Mutations in a minibinder against a Bacillaceae integrase

The starting design is a 75-residue minibinder that lays its second and fourth helices against a site-specific integrase from Bacillaceae, whose sequence here may represent a single domain.

Starting binder: MSEFERELEAYVEEIAENVDSPESVLDAGIGAVLEPDKDVEDLAKAAGIEDEEEAEAAYSQYILNRLEAIKESLQ

Target: MISSKKYWQSTHETIPAQTKMILNEYLLSLKMENKAVATIIKYRWILEKFLSECTTPLEKLTSNDVRRWLDEFSARRKPKTVDLVLATLSSFFYFCLDEEYMETTVMKKRWKPKIPQALPKYLDEFEYVRVKRTAE

All structures and binding outcomes described here are predictions, with no experimental measurements behind them.

On helix 2, binder L26, I30, V33 and L34 cover a target surface that includes K42, W45, I46 and F73. Binder D27 forms salt bridges with target K49 and R77, and E35, in the following loop, hydrogen-bonds to target T81 and the K78 backbone. On helix 4, binder L64 and L67 also meet target W45, while E56 and E68 pair with target K42 and R44, respectively. Each variant is made from, and compared with, the best design so far, called the template.

1. What does E to R at position 68, on helix 4, do? Predicted affinity falls. Binder E68 forms a salt bridge with target R44, whereas the arginine variant cannot be placed reliably on the target. Replacing an attractive pair with two positive charges is the likely cause, and the template keeps E68.

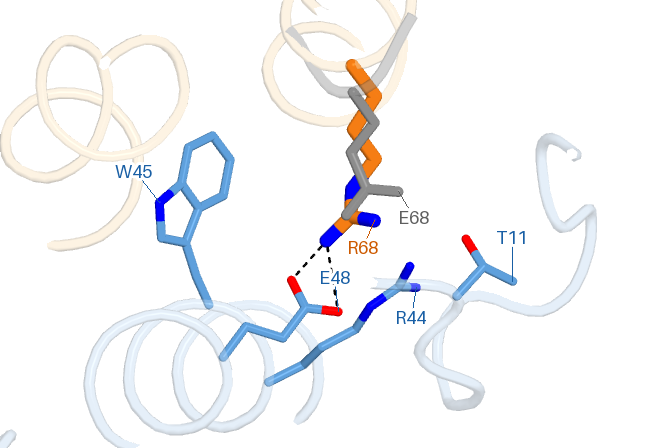
E to R at position 68 is shown with target T11, R44, W45 and E48, with the old side chain gray, the new one orange and target residues blue. Throughout, dashed lines are the polar contacts of just the one model drawn; the text follows the consensus of the predictions, so the two can differ.

2. How does L to E at position 26, on helix 2, fare? It is predicted to strengthen binding, and this variant becomes the template. Leucine rests against target H12, W45, E48 and K49. Glutamate retains contact with H12 and W45 and adds a hydrogen bond to H12, which leucine's side chain cannot make. That bond may help, as may new contacts from binder V33, S60 and L64 to target W45, A38 and Y7, respectively.

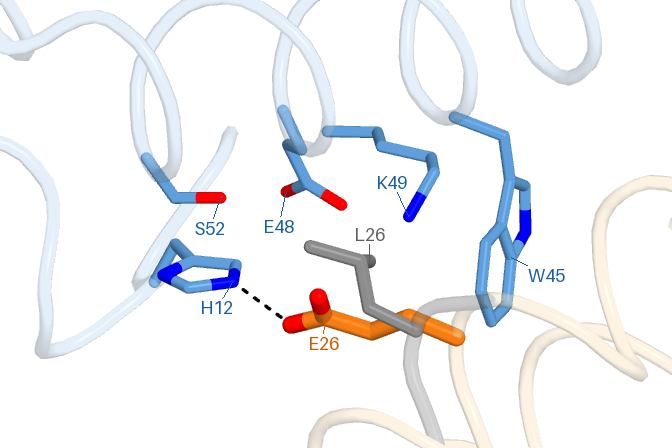
L to E at position 26 appears with target H12, W45, E48, K49 and S52.

3. What follows from S to D at position 60, on helix 4? Predicted affinity falls sharply, so S60 stays. The small serine sits against target A38 and I41, and with aspartate no dependable binding arrangement emerges. A carboxylate would probably have to shed water beside these nonpolar side chains, which offer it little in return.

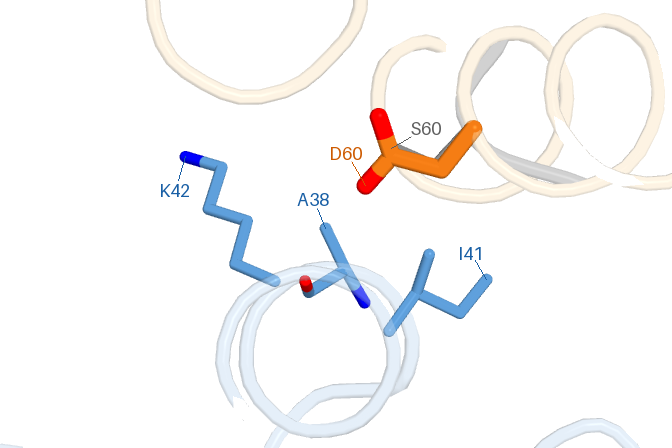
S to D at position 60 is shown with target A38, I41 and K42, the variant overlaid on the earlier design's pose.

4. And S to E at position 60? This variant is far inferior by the score and is set aside. Serine's fit against target A38 and I41 again gives way to an uncertain placement. Glutamate's extra reach offers no rescue, suggesting that the site resists negative charge, added bulk or both.

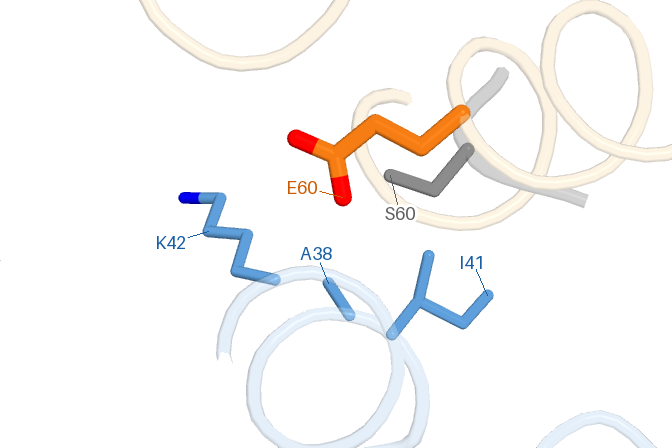
S to E at position 60 is drawn with target A38, I41 and K42.

5. What is the effect of N to S at position 65, on helix 4? It is predicted to weaken binding greatly, and N65 is retained. The asparagine has no consistent partner on the target, yet the serine variant lacks a well-defined binding position. The contacts do not explain this loss.

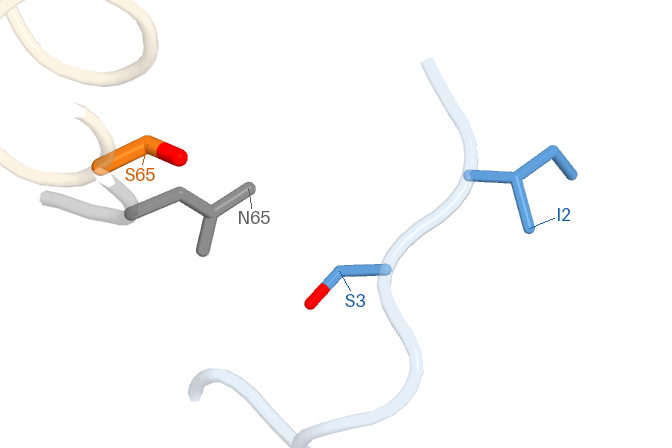
N to S at position 65 appears with target I2 and S3.

6. How does E to K at position 26 compare with the template? Predicted affinity falls steeply, so E26 remains. Glutamate hydrogen-bonds to target H12 and touches W45, while lysine leaves the complex unresolved. Lysine cannot accept a hydrogen bond as a carboxylate does, and nearby target K49 may repel it.

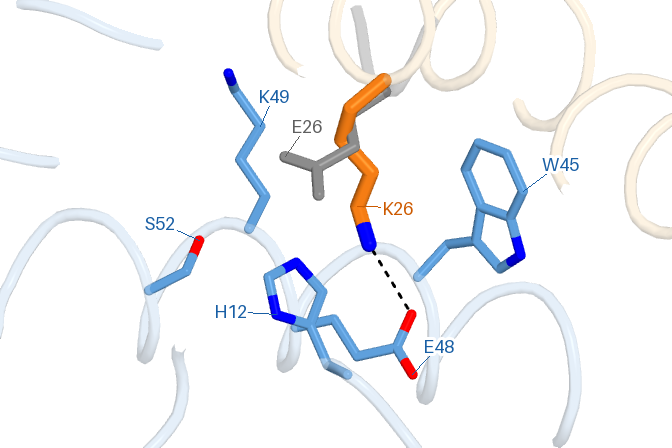
E to K at position 26 is shown with target H12, W45, E48, K49 and S52.

7. What comes of Q to W at position 61, on helix 4? Predicted affinity is about the same, and the template keeps Q61. Glutamine only grazes target Y7, V37 and I41, whereas tryptophan lies against K5, K6, Y7 and I41. The binder shifts, and its E68 gains a salt bridge to target K5, but its V33 leaves target W45 and its L64 leaves target Y7. These gains and losses plausibly cancel.

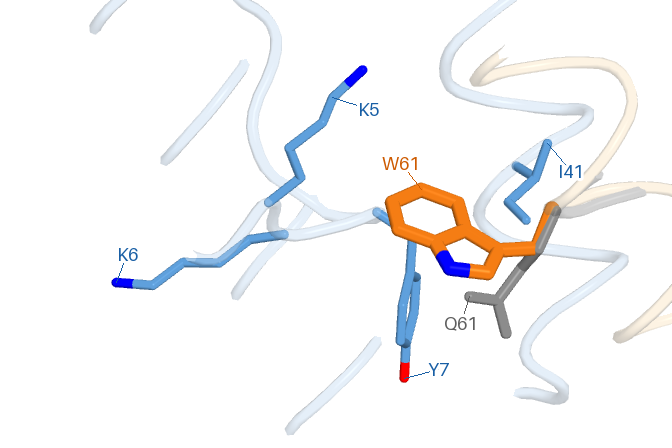
Q to W at position 61 is shown with target K5, K6, Y7 and I41, the old binder overlaid on the new pose.

8. What happens with E to W at position 35, in the loop after helix 2? By the score, the variant is much inferior, and it is dropped. Glutamate contacts target K78 and hydrogen-bonds to T81, but with tryptophan there is no trustworthy placement. The large ring probably suits this polar site poorly and cannot reproduce that bond.

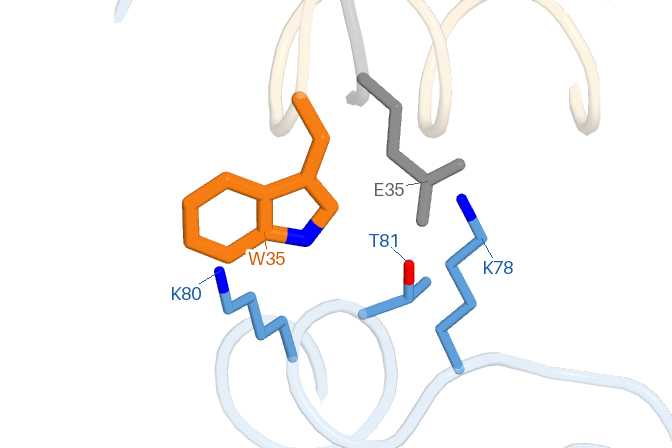
E to W at position 35 is drawn with target K78, K80 and T81.

9. Where does E to D at position 53, on helix 4, leave the design? Predicted affinity rises, and D53 joins E26 in the template. Glutamate touches target A36, while the shorter aspartate has no persistent target contact. Binder L34 also loses contact with target L84. Since contacts are only lost, they do not account for the improvement.

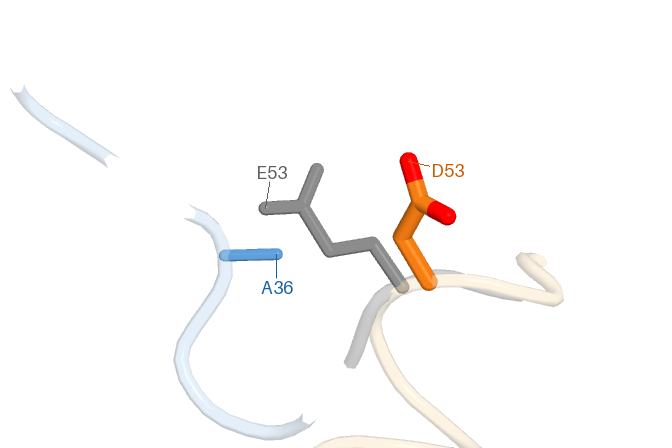
E to D at position 53 appears with target A36.

10. How does the design respond to L to F at position 34, on helix 2? The mutation is predicted to weaken binding substantially, so L34 stays. Leucine nestles against target K42, I46 and T81, whereas phenylalanine meets K42 and L84, and the binder shifts. Binder E26 trades target H12 for a salt bridge with K49, binder D27 loses its own bridge to K49, and binder E56 gains contact with target A38. The rigid ring seems to fit leucine's space badly, disturbing interactions further along the helix.

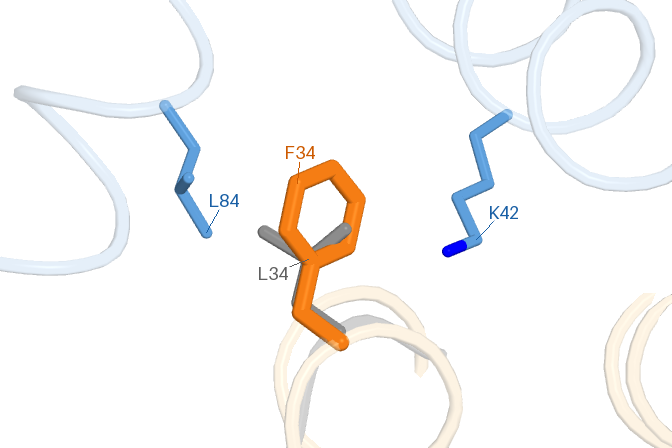
L to F at position 34 is shown with target K42 and L84, the old binder overlaid on the new pose.

11. What does D to R at position 27, on helix 2, bring? The score hardly moves, and D27 is kept. Aspartate forms a salt bridge with target K49 but also lies near the negatively charged target E53. Arginine makes no lasting target contact. Removing an attraction together with a repulsion may leave the balance unchanged.

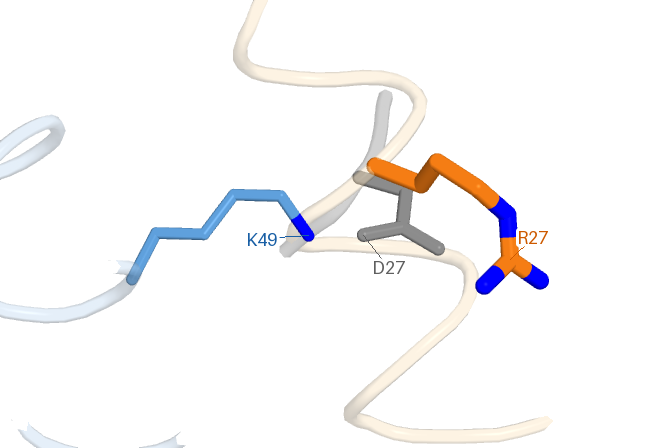
D to R at position 27 is drawn with target K49.

12. What about Q to G at position 75, the binder's C-terminal residue? There is a large fall in predicted affinity, and Q75 remains. Glutamine only brushes target E13, and glycine has no regular partner. Elsewhere, binder L64 loses contact with target R44. That may contribute, but such small changes do not readily explain the size of the fall.

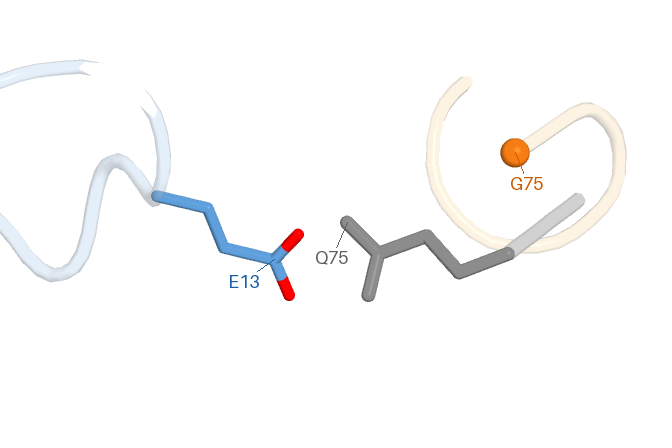
Q to G at position 75 appears with target E13.

13. How does E to D at position 35 turn out? It is far inferior by the score, so the template stands. In this template, glutamate forms a salt bridge with target R77 and hydrogen-bonds to T81 and the K78 backbone. With aspartate, the binder's position becomes uncertain. The charge is conserved, so a side chain one carbon shorter probably lacks the necessary reach.

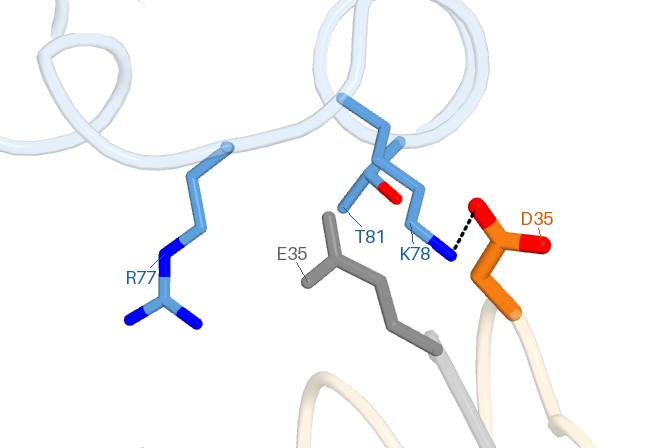
E to D at position 35 is shown with target R77, K78 and T81.

14. And E to D at position 26? Predicted binding is essentially unchanged, and E26 stays. Aspartate preserves the hydrogen bond to target H12 but gives up glutamate's packing against H12 and W45, while binder Q61 gains contact with target V37 and I41. Together with the leucine and lysine results, this suggests that an acidic partner for H12 matters more than its length.

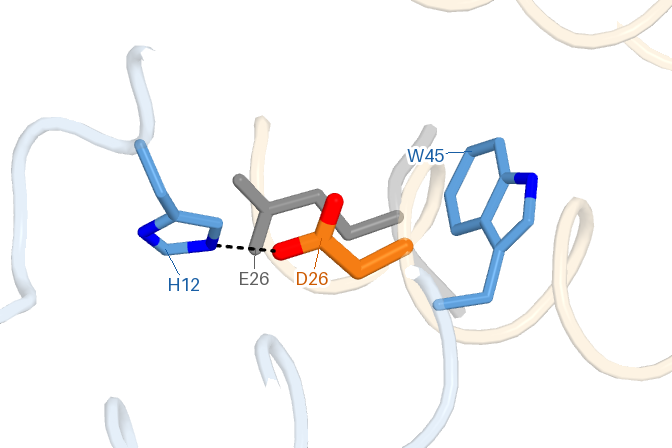
E to D at position 26 is drawn with target H12 and W45.

15. What results from V to I at position 33, on helix 2? The variant is superior by the score, and I33 enters the template. Valine contacts target K42 and W45, and isoleucine keeps both while reaching I41. Binder Q61 also settles against target V37 and I41. The added nonpolar contact appears to outweigh binder E35's loss of its bonds to target R77 and the K78 backbone.

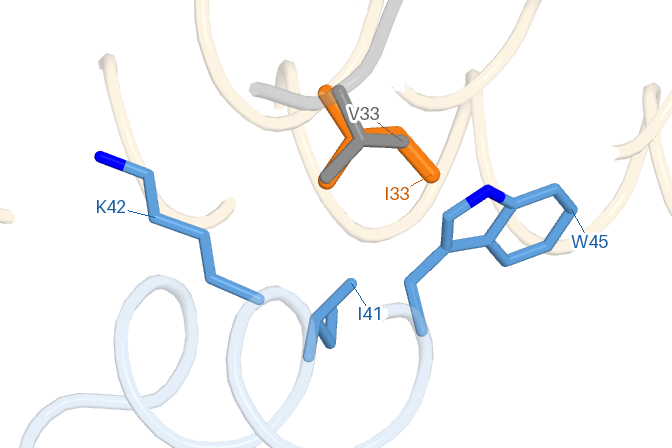
V to I at position 33 appears with target I41, K42 and W45.

16. How does E to Q at position 35 fare? Predicted affinity holds roughly level, and the template retains E35. Glutamine loses glutamate's contact with target K78 but still touches and hydrogen-bonds to T81. Given the aspartate and tryptophan results, suitable length and hydrogen bonding seem more important here than charge.

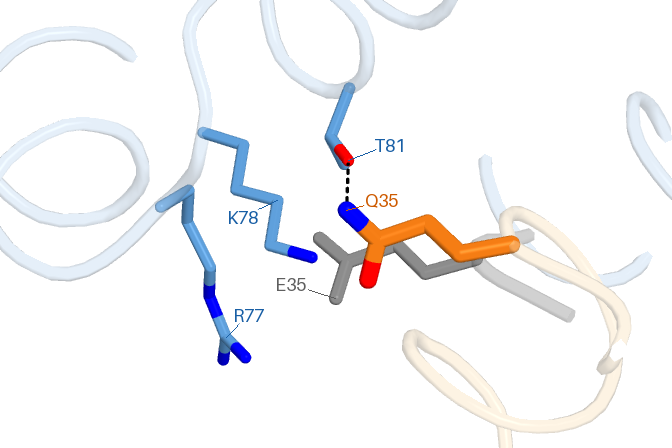
E to Q at position 35 is shown with target R77, K78 and T81.

The best design overall carries L to E at position 26, V to I at position 33 and E to D at position 53. It is far superior to the starting design by the score, and its interface is predicted with confidence.

Final binder: MSEFERELEAYVEEIAENVDSPESVEDAGIGAILEPDKDVEDLAKAAGIEDEDEAEAAYSQYILNRLEAIKESLQ

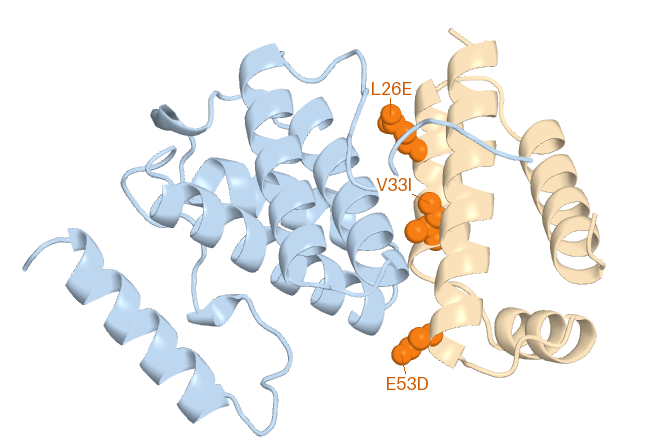
The whole final complex is shown with the target pale blue, the binder pale orange and side chains that differ from the start as orange spheres.

For this target, the predictions favor a nonpolar core built from binder I30, I33, L34, L64 and L67, covering target I41, W45, I46 and F73. Isoleucine is preferred to valine at position 33, and leucine to phenylalanine at 34. Beside target A38 and I41, binder position 60 does better with a small, neutral serine than with either acid.

Around that core, the predictions favor an acidic residue at binder position 26 for target H12, glutamate or glutamine at 35 for target T81, and glutamate at 68 for target R44. Binder positions 27 and 61 tolerate the mutations tried, while D53, N65 and Q75 are preferred for reasons the contacts leave unclear. The predictions argue against positive charge at binder positions 26 and 68, negative charge at 60, aromatic bulk at 34 and 35, and a shortened side chain at 35.